Client: A lysine stands out from one of my target's helices, next to a nanobody tryptophan. The target is L-dopachrome isomerase from Hydroidolina, possibly just one domain of it.

Target: MPHLKIRTTQPASDFDQEFFDQITDAIAAVNNKPKSYFLIDLKGDQKMSFGGTMGKVAHVTFSSIGKINAEMNAKCATAIFKSLNAKGVPSDRIYIEFRDLSRENTAWNNKLFSQ

Starting nanobody: QVQLVESGGGLVQAGDSLRLSCAASGRTFIVYSLGWFRQALGKEREFVAVIRWLDDKTYYTDSVKGRFTISRDNAKNTVYLQMNSLKPEDTAVYYCARERKPSISDSGWEKRMFYWGQGTQVTVSS

The two are predicted to dock like this:
Amino acid sequence: MPHLKIRTTQPASDFDQEFFDQITDAIAAVNNKPKSYFLIDLKGDQKMSFGGTMGKVAHVTFSSIGKINAEMNAKCATAIFKSLNAKGVPSDRIYIEFRDLSRENTAWNNKLFSQ
Amino acid sequence: QVQLVESGGGLVQAGDSLRLSCAASGRTFIVYSLGWFRQALGKEREFVAVIRWLDDKTYYTDSVKGRFTISRDNAKNTVYLQMNSLKPEDTAVYYCARERKPSISDSGWEKRMFYWGQGTQVTVSS
Repeated sequence: MPHLKIRTTQPASDFDQEFFDQITDAIAAVNNKPKSYFLIDLKGDQKMSFGGTMGKVAHVTFSSIGKINAEMNAKCATAIFKSLNAKGVPSDRIYIEFRDLSRENTAWNNKLFSQ
Repeated sequence: QVQLVESGGGLVQAGDSLRLSCAASGRTFIVYSLGWFRQALGKEREFVAVIRWLDDKTYYTDSVKGRFTISRDNAKNTVYLQMNSLKPEDTAVYYCARERKPSISDSGWEKRMFYWGQGTQVTVSS
């Protein structure tokens, strides 16, 4: 259950299906999660400030059942930074949060992953 | 559509240097490993160098180690091959290649490459 949530100042129109496909492919290459399970949501055109300066900011949350640890997070972060750098967001204006979900606290297709 | 265009080939003397460039048209290649391959007349295409997208780790075939350097410029969508101390054995058509999808492998690069340029001739005379 990989879920990538992106909030950014950049125009939403700059993020098309190719962006979603490429970032999915990059993260899946790192963590080997099935690409068919990736949920990616993006909110562009957001009003955001970082260090007292408006613009060129992103806040990212990546949630997964497993594969959340320092080694994997560093690799996933690199994929996310590179993808957002290509959209004009500098790495020092991006926060990425990683969340490790449990099977019993995650549901899909009418079931908990623990079932 | 991905198109790769090589440039910088030519005829040089043994001991000379050349720099090959490969520009990708269209889409960014930031999350893809890139490579250089070569094919001498009458021989199979062989791996020369790869730069891995995740960490920019580089891989070289043994015969070029210490003489060739691969690098990339993501802002220009370009990969380079700096070839120093050229030998007649380096004579070949040089191909730029990009993998179909991202990978973090250490080997098997010839099987991973999907997009290929048309090639640029490098001829090294003795």

Consultant: That is target K82, which hydrogen-bonds to the backbone of binder W53, numbering sequentially along each chain. The structures here are computed, so every effect on binding is a prediction too. Each variant is compared with the parent, the best design so far.

Client: What does P102G do? That CDR3 proline rests on target D25 and A26.

Consultant: It brings a large predicted loss, with no reliable placement on the target. Glycine probably gives up both the ring's packing and its restraint on the loop.

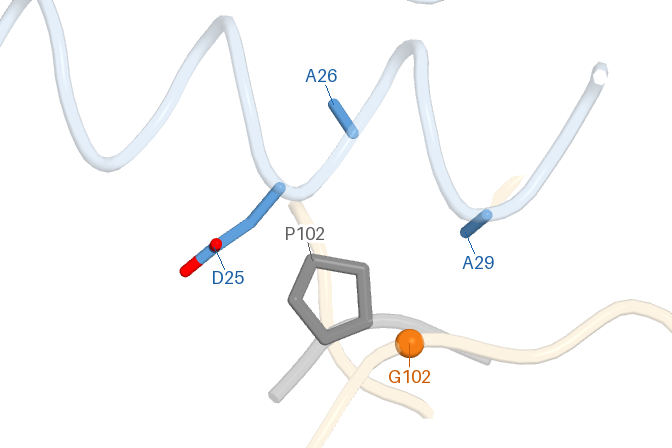
P102G near target D25, A26 and A29, with the old side chain gray, the new one orange and target residues blue. In every panel, a dashed line is a polar contact in that particular model; the text counts only contacts that most of the models share.

Client: How about R27G with L54I? In CDR1, R27 touches target E18; in CDR2, L54 lies against target K75 and T78.

Consultant: The pair is predicted to be advantageous and becomes the parent. I54 keeps both neighbors, G27 has no lasting contact, and binder I30 leaves target A86. The contacts don't explain the gain, and neither swap can claim it alone.

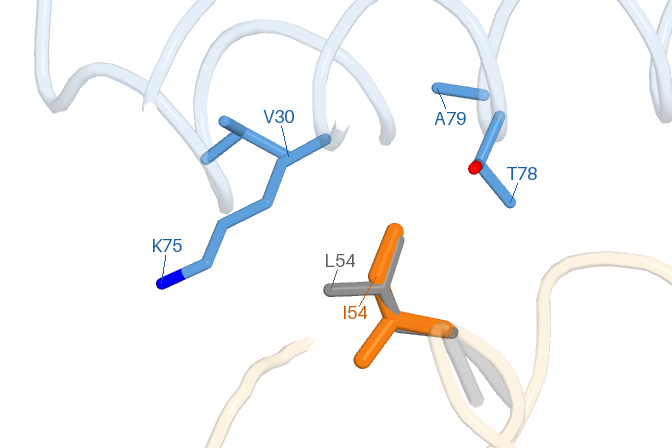
L54I with target V30, K75, T78 and A79.

Client: And P102A, S103G and I104Y together? Beside the proline's D25 and A26 contacts, S103 grazes target A29, and I104 covers target A29 and V30.

Consultant: They are predicted to be very damaging, leaving the binding arrangement uncertain. Losing proline again is a plausible cause, though a bulky tyrosine could also crowd the helix.

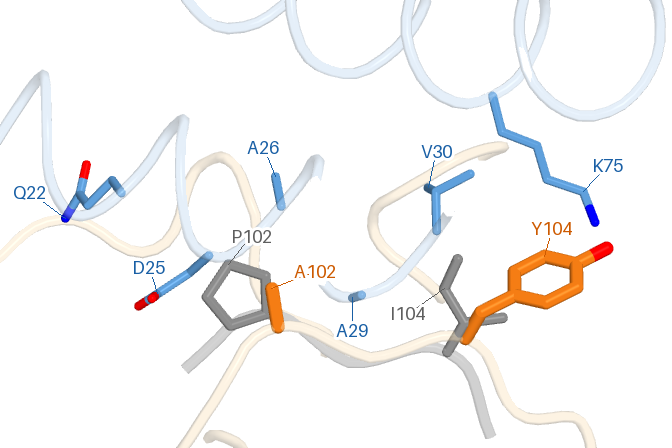
P102A and I104Y with target Q22, D25, A26, A29, V30 and K75.

Client: What about I30N in CDR1, where isoleucine leans on target K82?

Consultant: That is a predicted gain, and it carries forward. N30 packs against target K82 and A86 and hydrogen-bonds to K82's backbone, although binder I104 loses target V30. The amide likely helps by making a bond that a hydrocarbon cannot.

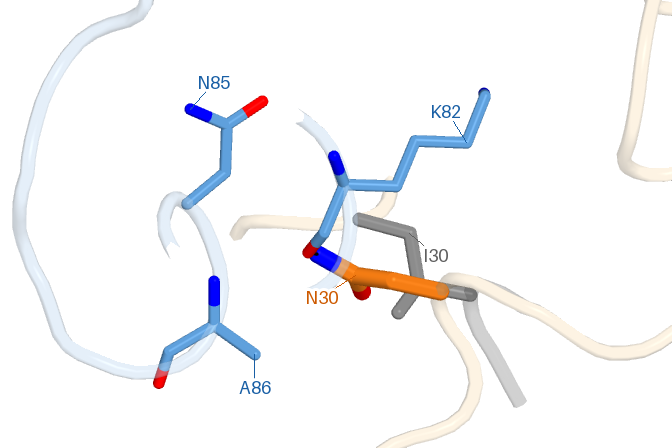
I30N with target K82, N85 and A86.

Client: Suppose W53F joins I54F? In this parent, W53 spans target A26, A79 and K82, and I54 touches target T78.

Consultant: The predicted loss is large, and no dependable complex emerges. Phenylalanine may cover too little at 53 or be too bulky at 54; the pair can't tell us which.

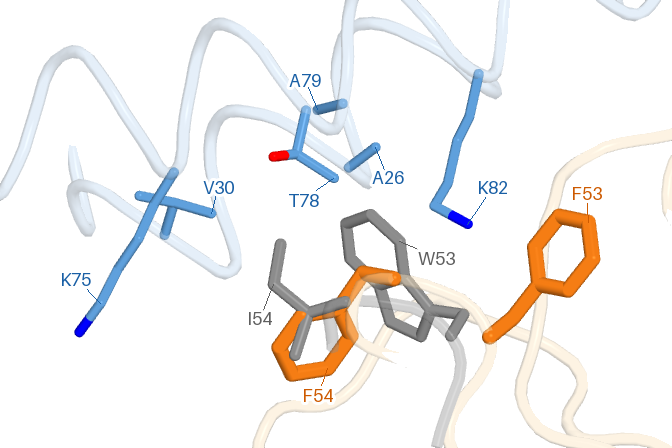
W53F and I54F laid onto the earlier design's pose, with target A26, V30, K75, T78, A79 and K82.

Client: Then W53Y alone, over those same three residues?

Consultant: It is predicted to be strongly damaging. Y53 keeps the backbone bond to K82 and adds a hydrogen bond to target A26's backbone. Binder V31 also reaches target S83, and binder D56 forms a salt bridge with K82. But the tryptophan's packing is gone, suggesting that its broad ring is worth more than these additions.

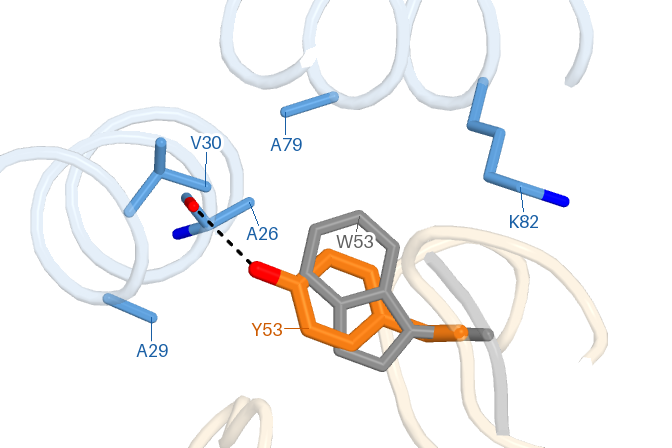
W53Y with target A26, A29, V30, A79 and K82.

Client: What of I54T with S103P? The old residues touch target T78 and, lightly, A29.

Consultant: A large predicted loss follows, without a trustworthy placement. Threonine offers less nonpolar surface and proline may distort CDR3, so either could be responsible.

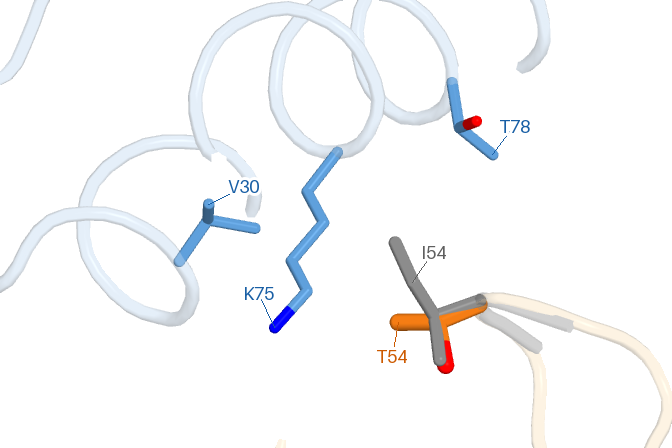
I54T laid onto the earlier design's pose, with target V30, K75 and T78.

Client: And F114G, at a CDR3 position with no regular target contact?

Consultant: It is predicted to be tolerated, with no clear change, so the parent stays. Glycine makes no steady contact either, which probably explains the indifference.

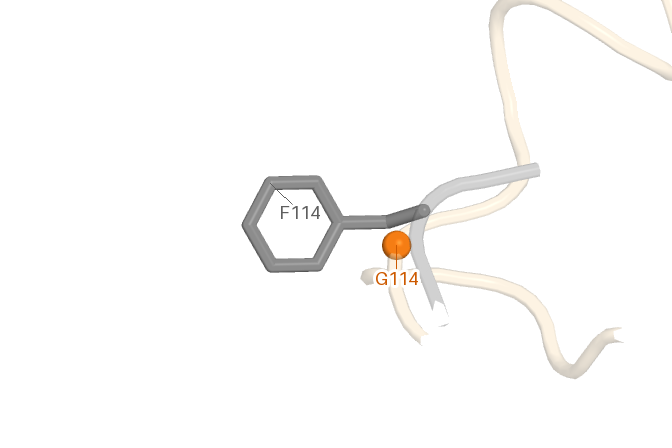
F114G, with no target residue close enough to be drawn.

Client: Take G27Q, Y32F and S103N. G27 is clear of the target, CDR1's Y32 lies on target Q22, and S103 skims A29.

Consultant: The prediction is neutral, and the swaps aren't kept. Q27 hydrogen-bonds to target E18 and Q22, while F32 and N103 preserve the old contacts. Binder I104 gains target A29, and N30 loses A86. Exposed hydrogen bonds may add little because water competes for them.

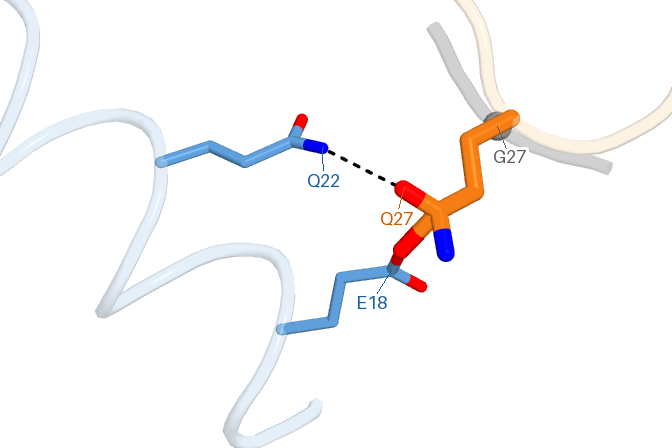
G27Q with target E18 and Q22.

Client: What if Y32D replaces the ring on Q22?

Consultant: It is predicted to be severely damaging, and the nanobody finds no convincing position. Aspartate removes the aromatic face and brings negative charge toward a helix carrying target E18 and D25. Both could hurt.

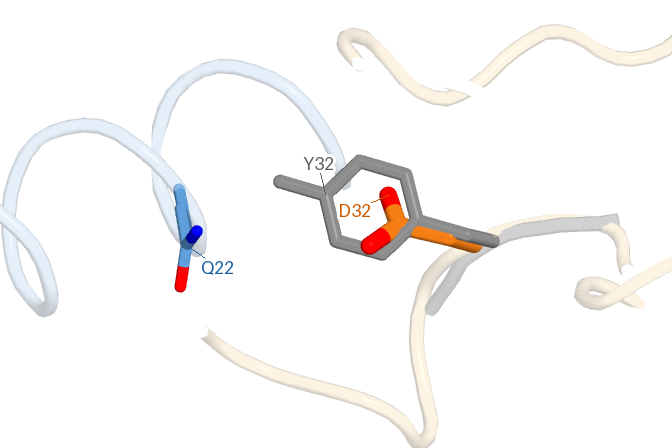
Y32D with target Q22.

Client: How do T28S, I54L and P102L fare? CDR1's T28 touches target A86, I54 touches T78, and P102 sits on D25 and A26.

Consultant: They give a large predicted loss and no reliable complex. I suspect the proline swap, given P102G, but it isn't isolated here.

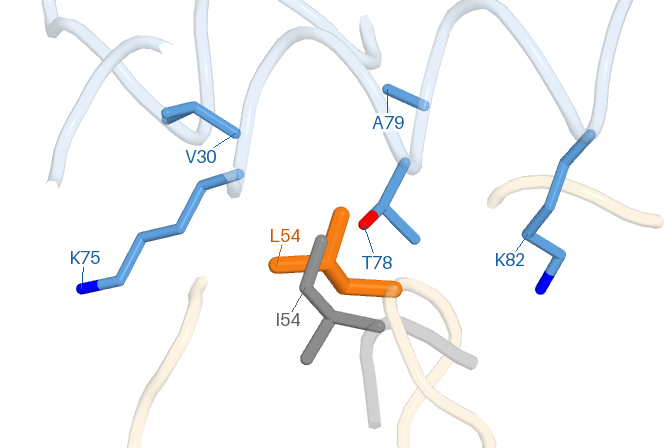
I54L with target V30, K75, T78, A79 and K82.

Client: And G27T, Y32F and I54L? The old residues meet nothing steadily, target Q22 and target T78, respectively.

Consultant: This variant is predicted to be advantageous and is the new parent. T27 stays free, F32 keeps Q22, and L54 reaches target K75 as well as T78. In CDR3, K101 gains target D25, and I104 gains target A29 and V30. The loops may seat more fully, but no single swap earns the credit, especially as leaving L54 was also part of a gain.

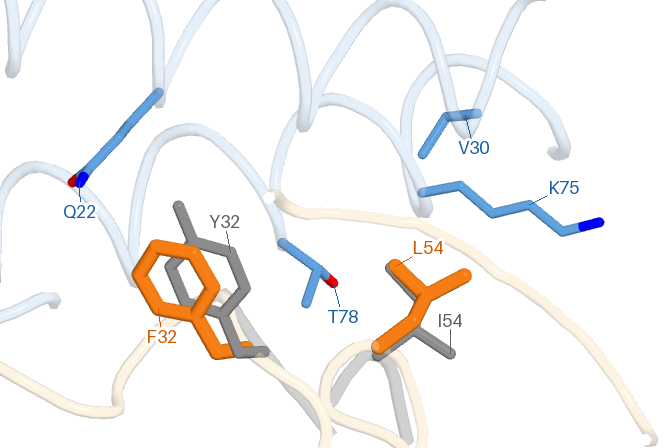
I54L and Y32F with target Q22, V30, K75 and T78.

Client: What about S103G alone, where serine just brushes A29?

Consultant: It is predicted to be tolerated, with no real difference, and isn't adopted. Glycine brushes A29 too, so the serine side chain seems dispensable. That points toward P102A or I104Y in the earlier triple swap.

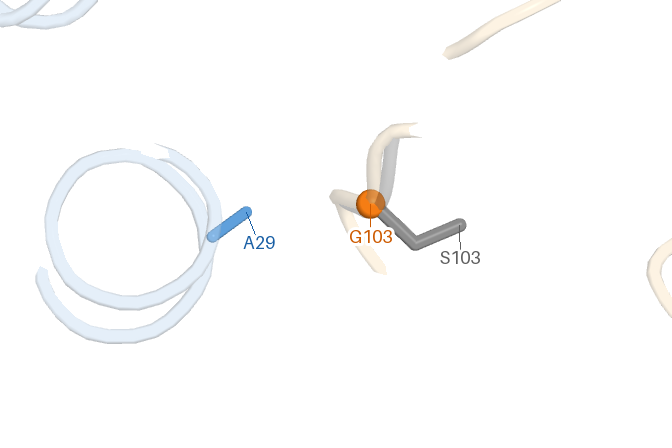
S103G with target A29.

Client: Consider N30V, W53Y and I104V. N30 bonds to K82's backbone and touches A86, W53 covers A26 and A79, and I104 covers target A29 and V30.

Consultant: The predicted loss is large. Valine at 30 retains packing but no hydrogen bond, Y53 packs on and bonds to A26 but misses A79, and V104 only grazes A29. Binder T28 loses A86 and V31 loses K82, while D56's salt bridge returns. Several weakened contacts probably share the blame.

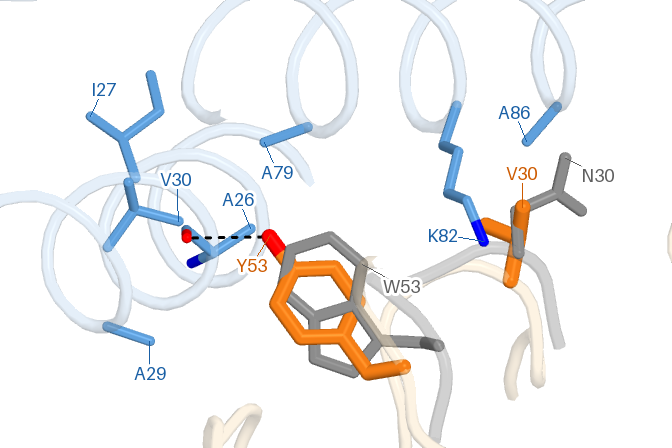
W53Y and N30V with target A26, I27, A29, V30, A79, K82 and A86.

Client: And N30L by itself, replacing the amide against target K82 and A86?

Consultant: It is predicted to be very damaging. Leucine touches both but cannot bond to K82's backbone, and T28 and V31 lose the same contacts again. With size roughly conserved, this supports the hydrogen bond as an anchor for CDR1.

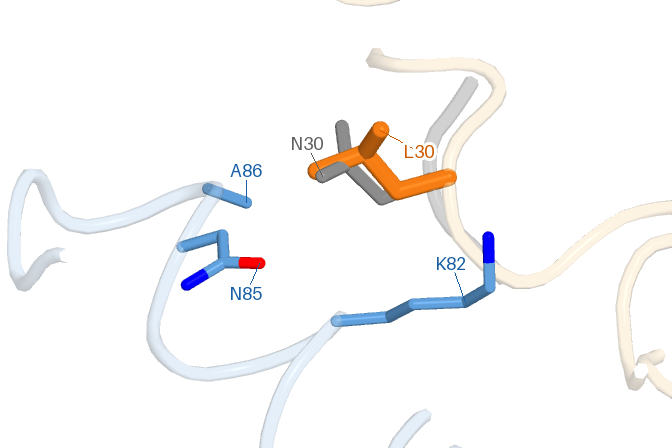
N30L with target K82, N85 and A86.

Client: What happens with F32A, W53V and S103L? F32 meets target Q22, W53 meets A26, A79 and K82, and S103 skims A29.

Consultant: There is a large predicted loss, with the placement unresolved. Removing two aromatic rings likely strips away too much packing, though leucine's part is unknown.

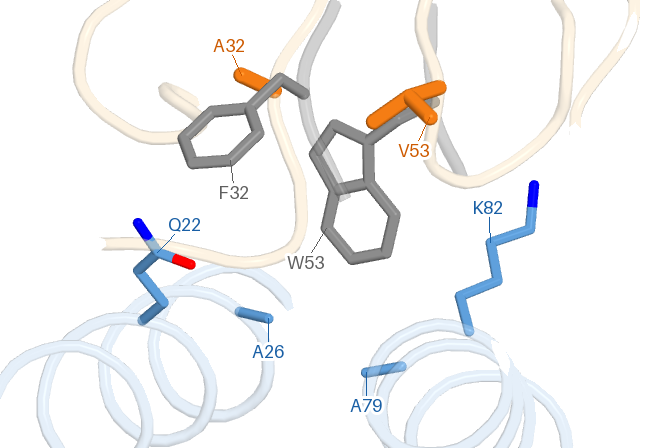
W53V and F32A laid onto the earlier design's pose, with target Q22, A26, A79 and K82.

Client: And L54T with S103R? Leucine rests on target K75 and T78, with serine just reaching A29.

Consultant: They are predicted to be heavily damaging, again without a credible complex. Threonine may cover the lysine's hydrocarbon stem poorly, and arginine adds positive charge to a loop already near target K35. Neither is tested alone.

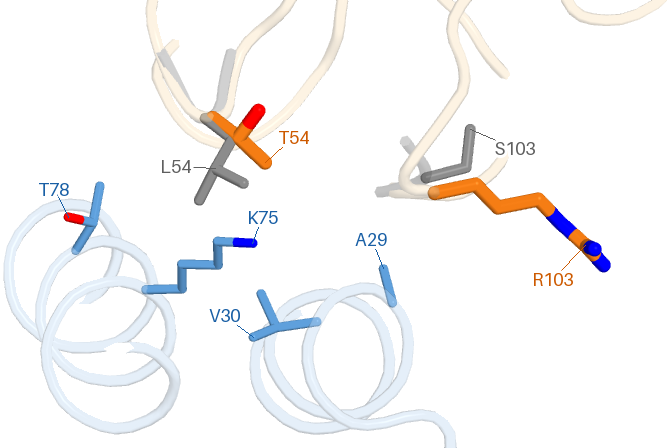
L54T and S103R laid onto the earlier design's pose, with target A29, V30, K75 and T78.

Client: So which design comes out best?

Consultant: The current parent, which differs from the start by R27T, I30N and Y32F. It shows a large predicted gain over the start and a confidently modelled interface.

Final nanobody: QVQLVESGGGLVQAGDSLRLSCAASGTTFNVFSLGWFRQALGKEREFVAVIRWLDDKTYYTDSVKGRFTISRDNAKNTVYLQMNSLKPEDTAVYYCARERKPSISDSGWEKRMFYWGQGTQVTVSS

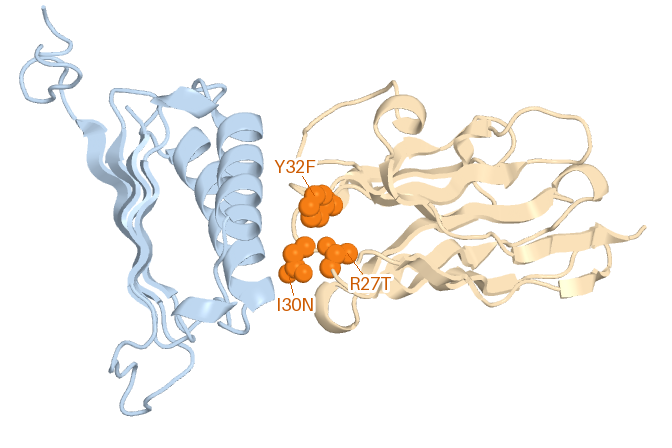
The whole final complex, target pale blue and binder pale orange, with side chains that differ from the start as orange spheres.

Client: What does this target want from a binder?

Consultant: The predictions favor close packing on its helices plus a well-placed hydrogen bond. On the binder, that means tryptophan at 53 over target A26 and A79, asparagine at 30 bonding to target K82's backbone, and proline at 102 against target D25 and A26. They also favor an aromatic ring at 32 on target Q22, leucine or isoleucine at 54 by target T78, and probably isoleucine at 104 over target A29 and V30.

Binder positions 27 and 114 look permissive, and 103 accepts glycine or asparagine. The predictions argue against a smaller ring at 53, a hydrocarbon side chain at 30, aspartate at 32 and giving up P102. Extra polar contacts are not expected to make up for lost packing at the center of the site.